# Side-chain choices in a minibinder against a bacterial integrase

The target is a bacterial integrase.

Target sequence: MYHKYYDDVLILLKTGLRISELCGLTIMDVDFIHEVVVIDHQLLKSKEQGYYIETPKTKSGTRQVPLSKETIQAFQRMMKKRPKAEPFVIDGRGNFLFVNQKGKPKVAIDYNMLFVRMVKKYNKYHRDNPLPHITPHTLRHTFCTRLASKNMNPKDLQYIMGHSNISITMNWYAHASIDTAKSEVQRLIA

Starting minibinder: EPLTPEEPRSLDRFADAEERALTALAAYALLDDGWPDFPALRREAERRLREYRREFRAWIELLRRR

Structure prediction before any mutation:
Amino acid sequence: MYHKYYDDVLILLKTGLRISELCGLTIMDVDFIHEVVVIDHQLLKSKEQGYYIETPKTKSGTRQVPLSKETIQAFQRMMKKRPKAEPFVIDGRGNFLFVNQKGKPKVAIDYNMLFVRMVKKYNKYHRDNPLPHITPHTLRHTFCTRLASKNMNPKDLQYIMGHSNISITMNWYAHASIDTAKSEVQRLIA
Amino acid sequence: EPLTPEEPRSLDRFADAEERALTALAAYALLDDGWPDFPALRREAERRLREYRREFRAWIELLRRR
Repeated sequence: MYHKYYDDVLILLKTGLRISELCGLTIMDVDFIHEVVVIDHQLLKSKEQGYYIETPKTKSGTRQVPLSKETIQAFQRMMKKRPKAEPFVIDGRGNFLFVNQKGKPKVAIDYNMLFVRMVKKYNKYHRDNPLPHITPHTLRHTFCTRLASKNMNPKDLQYIMGHSNISITMNWYAHASIDTAKSEVQRLIA
Repeated sequence: EPLTPEEPRSLDRFADAEERALTALAAYALLDDGWPDFPALRREAERRLREYRREFRAWIELLRRR
């Protein structure tokens, strides 16, 4: 029943990953025993270079994100539907999880277009109260707000979000209710 | 600045409503390409978006009182 991209969106919403971090995930990055996903690289694509991997410049970009049972099930569904015999290797990494029908990794532009299509389908029936532009960053912000609403320790929130500076996390935490709220109003009401 | 007892509960309701709204939107809008519009799923997404907007306004009103 669910579209081939539903689990991509669910995972993004439930882990708060940067879109390039999600795109770079491989089978080896998901630890089903300890129920975490390991984040230590991003997958990017440019017209000049094609696909390439970037590793974090600081230790804060390397982290483990705990997974709920719902999120684990989404990863399991993703793994079952992957094309078999995937030869695609980028900078020594292979077996990417988030691939198209040809087994090639999806990248940020693919997801930006997905969210445009999602909003357009909803707005077709809601011309009087349309949704604003929604992006992968919107979902990451939702995840951060969710953790902040549970009074997560700011240092733990910094770690989970992969913020390189505690001030970034403190601004999110201190402004999660103010700046997030203003942005969400503009996103949903405009 | 310290939060009143009401503020953490309102933030939790807002964040929960937002997550549920985005999940319902994805379920409706990202169905299989060959399927027609599902009015029941569309109406569920509508309901959750209304809940989100209500909880968002409640949260914003608490912040304006500070």

Every structure and change in binding described here is a computational prediction, with nothing measured.

## Round 1: R53M

Q: Binder R53, in helix 2, only grazes target loop residues N129 and P130. What does methionine do here?

A: Predicted affinity decreases relative to the parent sequence, meaning the best design so far, which is retained. The model cannot place the variant reliably, and the arginine's faint contacts do not explain the loss.

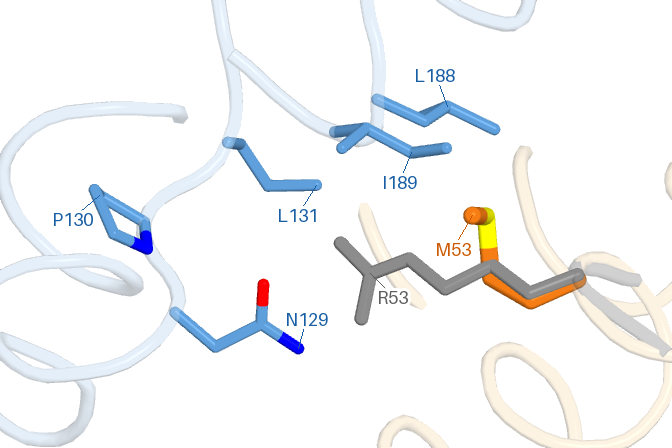
R53M laid onto the parent's pose, with the old side chain gray, the new one orange, and target residues including N129, P130 and L131 blue. The close-ups each come from a single predicted structure, whose polar contacts are dashed; the text follows the consensus of the predictions, so the two can differ.

## Round 2: A15M

Q: Binder A15, in helix 1, sits against target T145 and R146. How does the longer methionine fare?

A: The mutation is computed to be strongly unfavorable and is dropped. No dependable bound arrangement emerges. Alanine probably lets the helices approach closely, leaving little room for a long side chain.

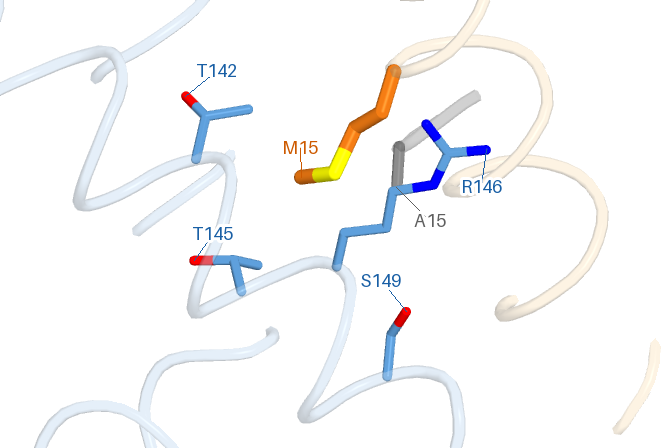
A15M beside target T142, T145, R146 and S149.

## Round 3: W59Q

Q: Binder W59, in helix 2, rests on target S177. What follows when it becomes glutamine?

A: By the model, the variant is far less likely to bind, so W59 stays. The variant's placement is uncertain. The broad ring may provide surface coverage or support for the binder's fold that a flexible amide cannot.

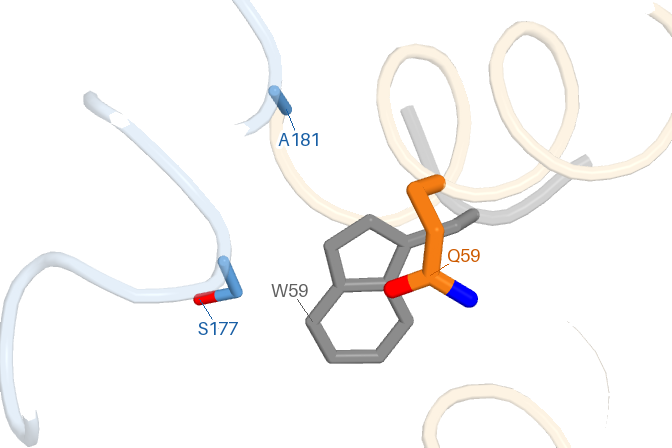
W59Q laid onto the parent's pose, near target S177 and A181.

## Round 4: P8M

Q: Binder P8, early in helix 1, hardly reaches target S149 and N151. What is the effect of methionine?

A: Predicted affinity increases greatly, and P8M enters the parent sequence. M8 lies against both S149 and N151, so its reach probably turns a marginal contact into a useful one. Replacing proline may also change how the helix begins.

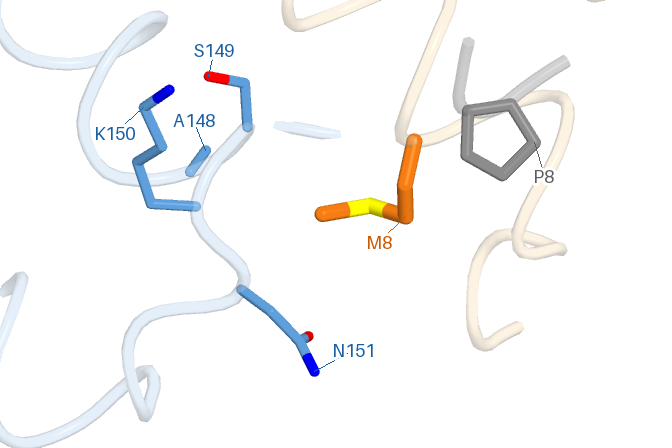
P8M with target A148, S149, K150 and N151.

## Round 5: Y28W

Q: Binder Y28, in helix 1, contacts target K121 and Y122 and makes a backbone hydrogen bond to K121. How does tryptophan compare?

A: The predicted effect is about neutral, and Y28 is kept. W28 preserves those interactions and adds target Y125, but binder R42 loses contact with target H126, and binder E46 with target Y122. The gain and losses may cancel.

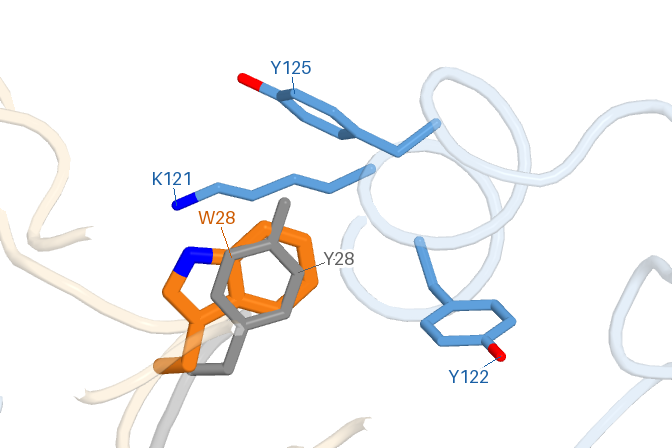
Y28W next to target K121, Y122 and Y125.

## Round 6: L63F

Q: Binder L63, late in helix 2, has no consistent target partner in the current parent sequence. What does phenylalanine change?

A: Predicted affinity is essentially unchanged, so leucine remains. F63 reaches target A174 and I178, but extra contact at this edge of the interface seems to count for little.

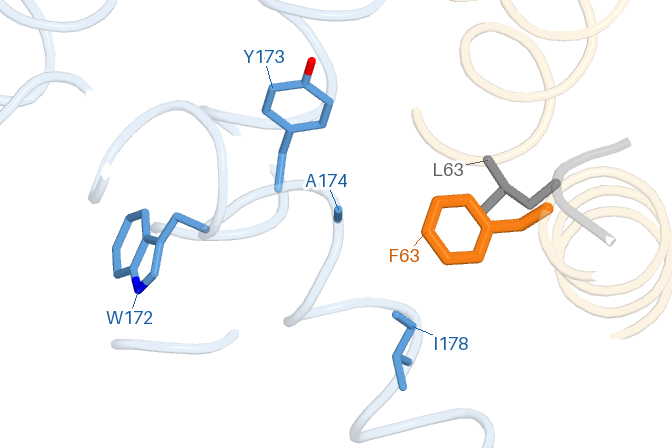
L63F near target W172, Y173, A174 and I178.

## Round 7: A29D

Q: Binder A29, late in helix 1, nestles against target M118 and K121. What happens with aspartate?

A: The predicted effect is strongly negative, and the mutation is discarded. The model finds no trustworthy pose. Although target K121 offers an opposite charge, pressing a carboxylate against M118 probably costs more in crowding and lost hydration than an ion pair could repay.

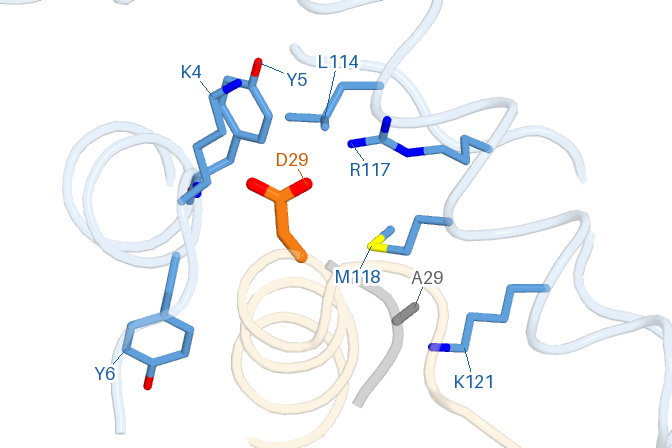
A29D laid onto the parent's pose, among target L114, R117, M118 and K121.

## Round 8: L11T

Q: Binder L11, in helix 1, lies across target T145 and S149. How does threonine perform?

A: Predicted affinity decreases sharply, and L11 is retained. T11 still touches S149 but loses T145. Threonine is shorter, more polar and less suited to helices, so it likely weakens both the nonpolar contact and the helix presenting it.

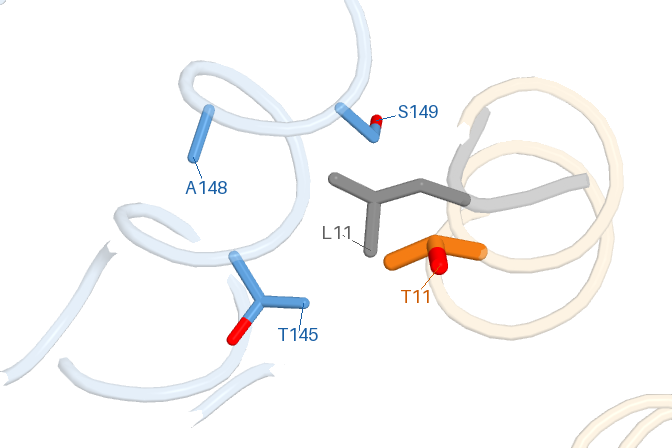
L11T facing target T145, A148 and S149.

## Round 9: D12S

Q: Binder D12, in helix 1, forms a hydrogen bond with target S149 and a salt bridge with K150. What does serine bring?

A: The mutation is computed to be favorable and joins P8M in the parent sequence. S12 hydrogen-bonds to target K150, and the binder shifts. Binder D16 and E18 gain salt bridges to target K150 and R187, respectively. Binder F14 meets target V185, while binder F56 leaves target A181. The benefit may come from this wider rearrangement, in which D16 takes over the charge pairing.

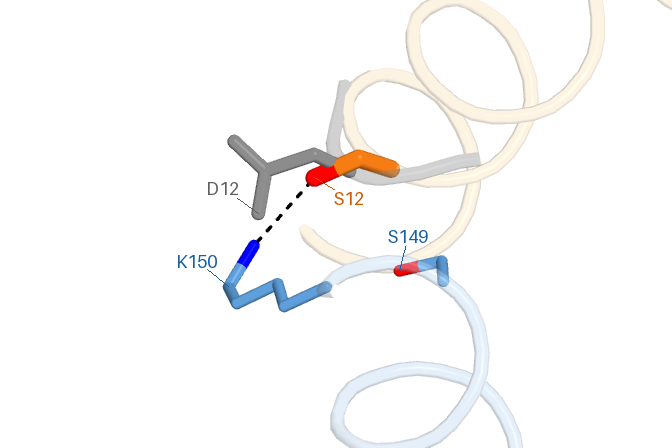
D12S with target S149 and K150.

## Round 10: M8I

Q: Binder M8 now leans on target S149. What results from isoleucine, another nonpolar residue?

A: This variant is less likely to bind, by the model, so M8 stays. I8 only brushes target S149 and Y173. The pose moves, separating binder F14 from target V185 and binder E18 from target R187 and L188. Methionine's long, unbranched chain seems to supply a reach that both proline and isoleucine lack.

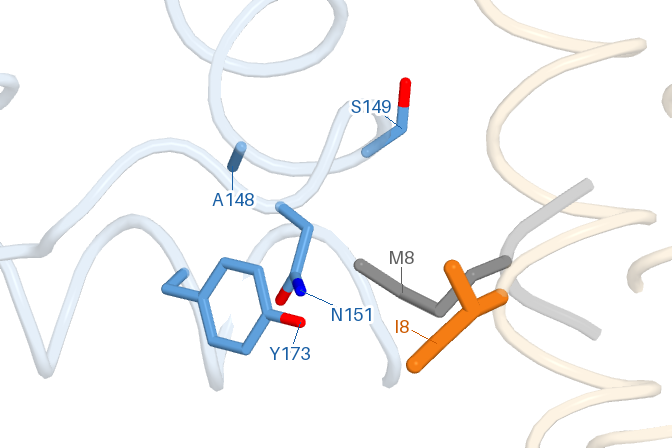
M8I near target A148, S149, N151 and Y173.

## Round 11: L31G

Q: Binder L31, in the loop between the helices, touches target H3. What happens when glycine removes the side chain?

A: The predicted effect is positive, and the parent sequence becomes P8M/D12S/L31G. G31 makes a backbone hydrogen bond to target K121. As the binder resettles, its Y28 gains contact with target Y122 and H126, and its W35 with target H3, while some contacts with target V185 and L188 disappear. Glycine's backbone freedom plausibly lets the turn fit more closely.

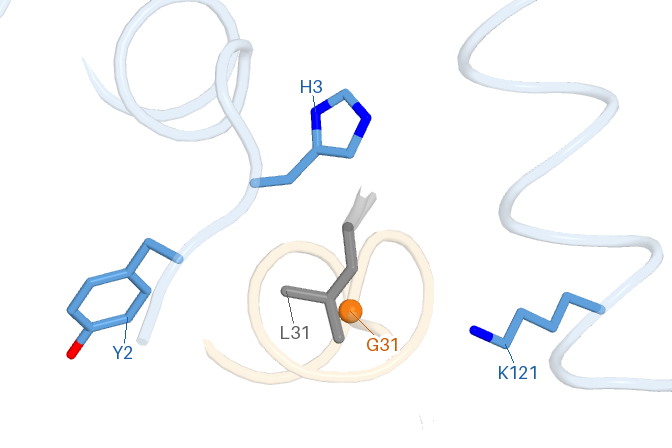
L31G with target Y2, H3 and K121.

## Round 12: E18D

Q: Binder E18, in helix 1, touches and hydrogen-bonds to target T142 and forms a salt bridge with R187. How does the shorter acid compare?

A: The variant is about as likely to bind, by the model, and E18 is kept. D18 holds both T142 interactions but loses the salt bridge, while binder R53 gains a hydrogen bond to target N129. Either the bridge contributes little or the new bond offsets its loss.

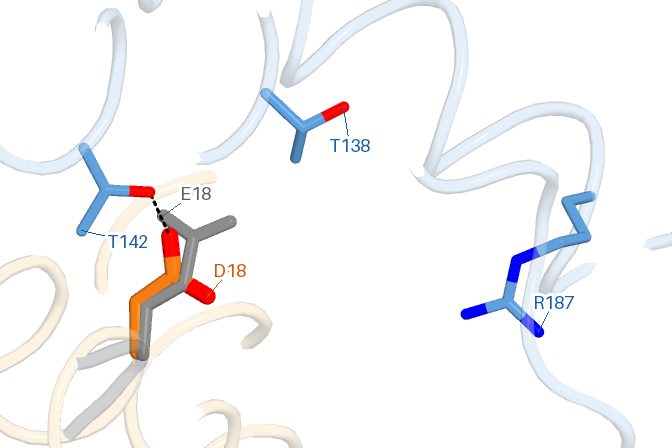
E18D beside target T138, T142 and R187.

## Round 13: Y28V

Q: Binder Y28 now lies against target Y122 and H126. What does valine do in its place?

A: Predicted affinity decreases, and tyrosine stays. V28 scarcely meets target K121 and Y122. The pose shifts, adding some contacts but parting binder A27, W35 and D37 from target Y6, H3 and M1, respectively. Since tryptophan is tolerated in an earlier parent sequence, this position appears to favor a large aromatic ring.

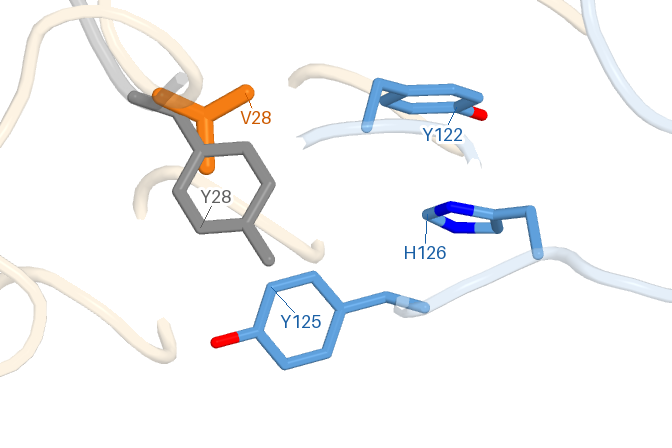
Y28V facing target Y122, Y125 and H126.

## Round 14: A26M

Q: Binder A26, in helix 1, contacts target Y6 and V9. How does methionine fare on this nonpolar patch?

A: It is computed to be unfavorable and is not adopted. M26 keeps both contacts and adds target M118, and binder M8 reaches target N151. However, binder W35 loses target H3, and binder L63 loses target A181. The added bulk may disturb the fit elsewhere.

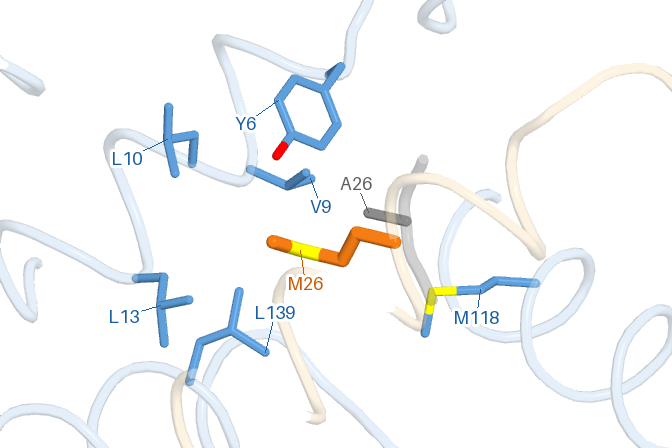
A26M among target Y6, V9, L10, L13 and M118.

## Round 15: F14R

Q: Binder F14, in helix 1, makes only glancing contact with target R187. What is the effect of arginine?

A: Predicted affinity holds roughly steady, and the parent sequence is unchanged. R14 forms a salt bridge with target E184 but also sits near the positive R187, so attraction and repulsion may balance. Elsewhere, contacts form with target L188 and I189, while binder Y28 loses target H126.

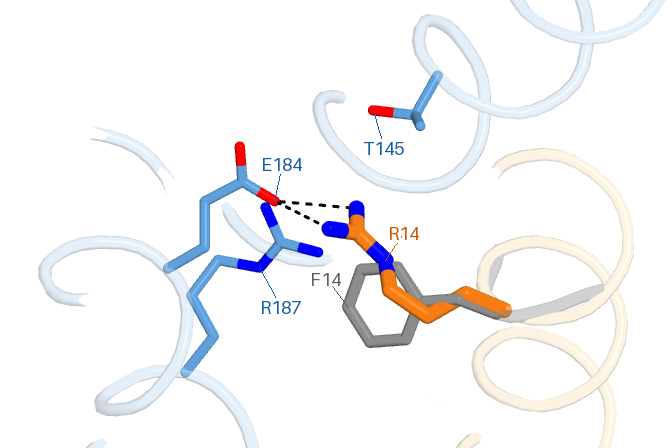
F14R with target T145, E184 and R187.

## Round 16: L41A

Q: Binder L41, in helix 2, just skims target M1. What follows from trimming it to alanine?

A: The predicted effect is negative, so L41 remains. A41 has no stable target contact. Despite new polar interactions elsewhere, binder W35 loses target H3, and binder D37 loses its hydrogen bond to the backbone of target M1. Leucine may brace the neighboring binder loop against the start of the target chain.

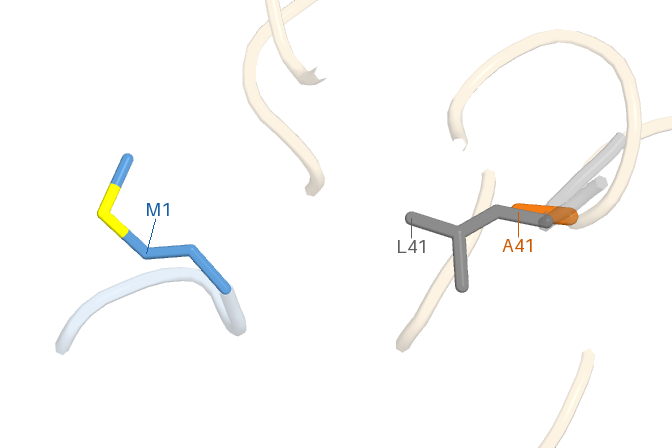
L41A near target M1.

## Round 17: L25R

Q: Binder L25, in helix 1, sits among target M118, Y122 and L131. How does arginine fare there?

A: By the model, the variant is much less likely to bind, and leucine is retained. No reliable complex is predicted. The likely cause is a bulky, charged group forced into a hydrophobic pocket.

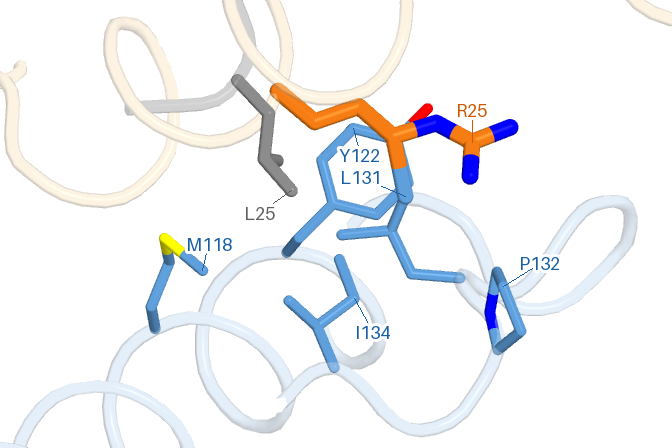
L25R with target M118, Y122, L131 and I134.

## The resulting design

The best design overall carries P8M/D12S/L31G. Its predicted affinity is far higher than that of the starting sequence, and its interface is modelled with confidence.

Final sequence: EPLTPEEMRSLSRFADAEERALTALAAYALGDDGWPDFPALRREAERRLREYRREFRAWIELLRRR

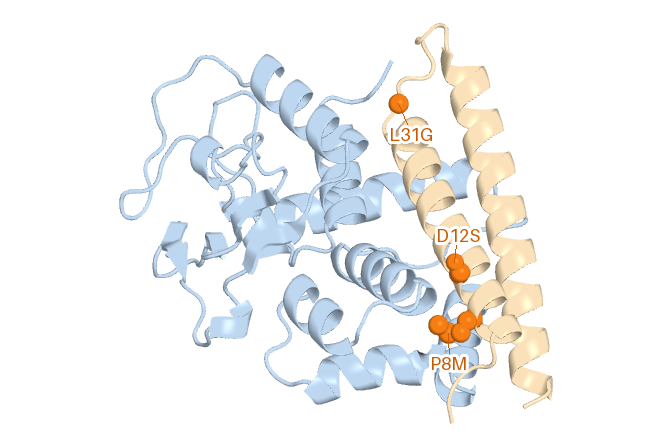
The final complex, with the target pale blue, the binder pale orange and the P8M/D12S/L31G positions as orange spheres.

## What this target wants from a binder

The predictions favor an interface carried mainly by binder helix 1. It needs nonpolar reach from M8 and L11 around target S149, leucine at 25 among target M118, Y122 and L131, and an aromatic ring at 28 beside target Y122. Small alanines suit the close approaches at binder positions 15, 26 and 29. Serine is preferred to aspartate at 12, and glycine to leucine at loop position 31.

Binder D16 and E19 pair with the target's basic K14, R146 and K150 in the model, though neither acid is varied. In binder helix 2, L41, R53 and W59 are worth keeping despite modest direct contact.

The predictions argue against charge at binder positions 25 and 29, bulk at 15 and 26, and shorter, beta-branched residues at 8, 11 and 28. Added contacts alone, as with binder W28, F63 or R14, bring no clear computed gain.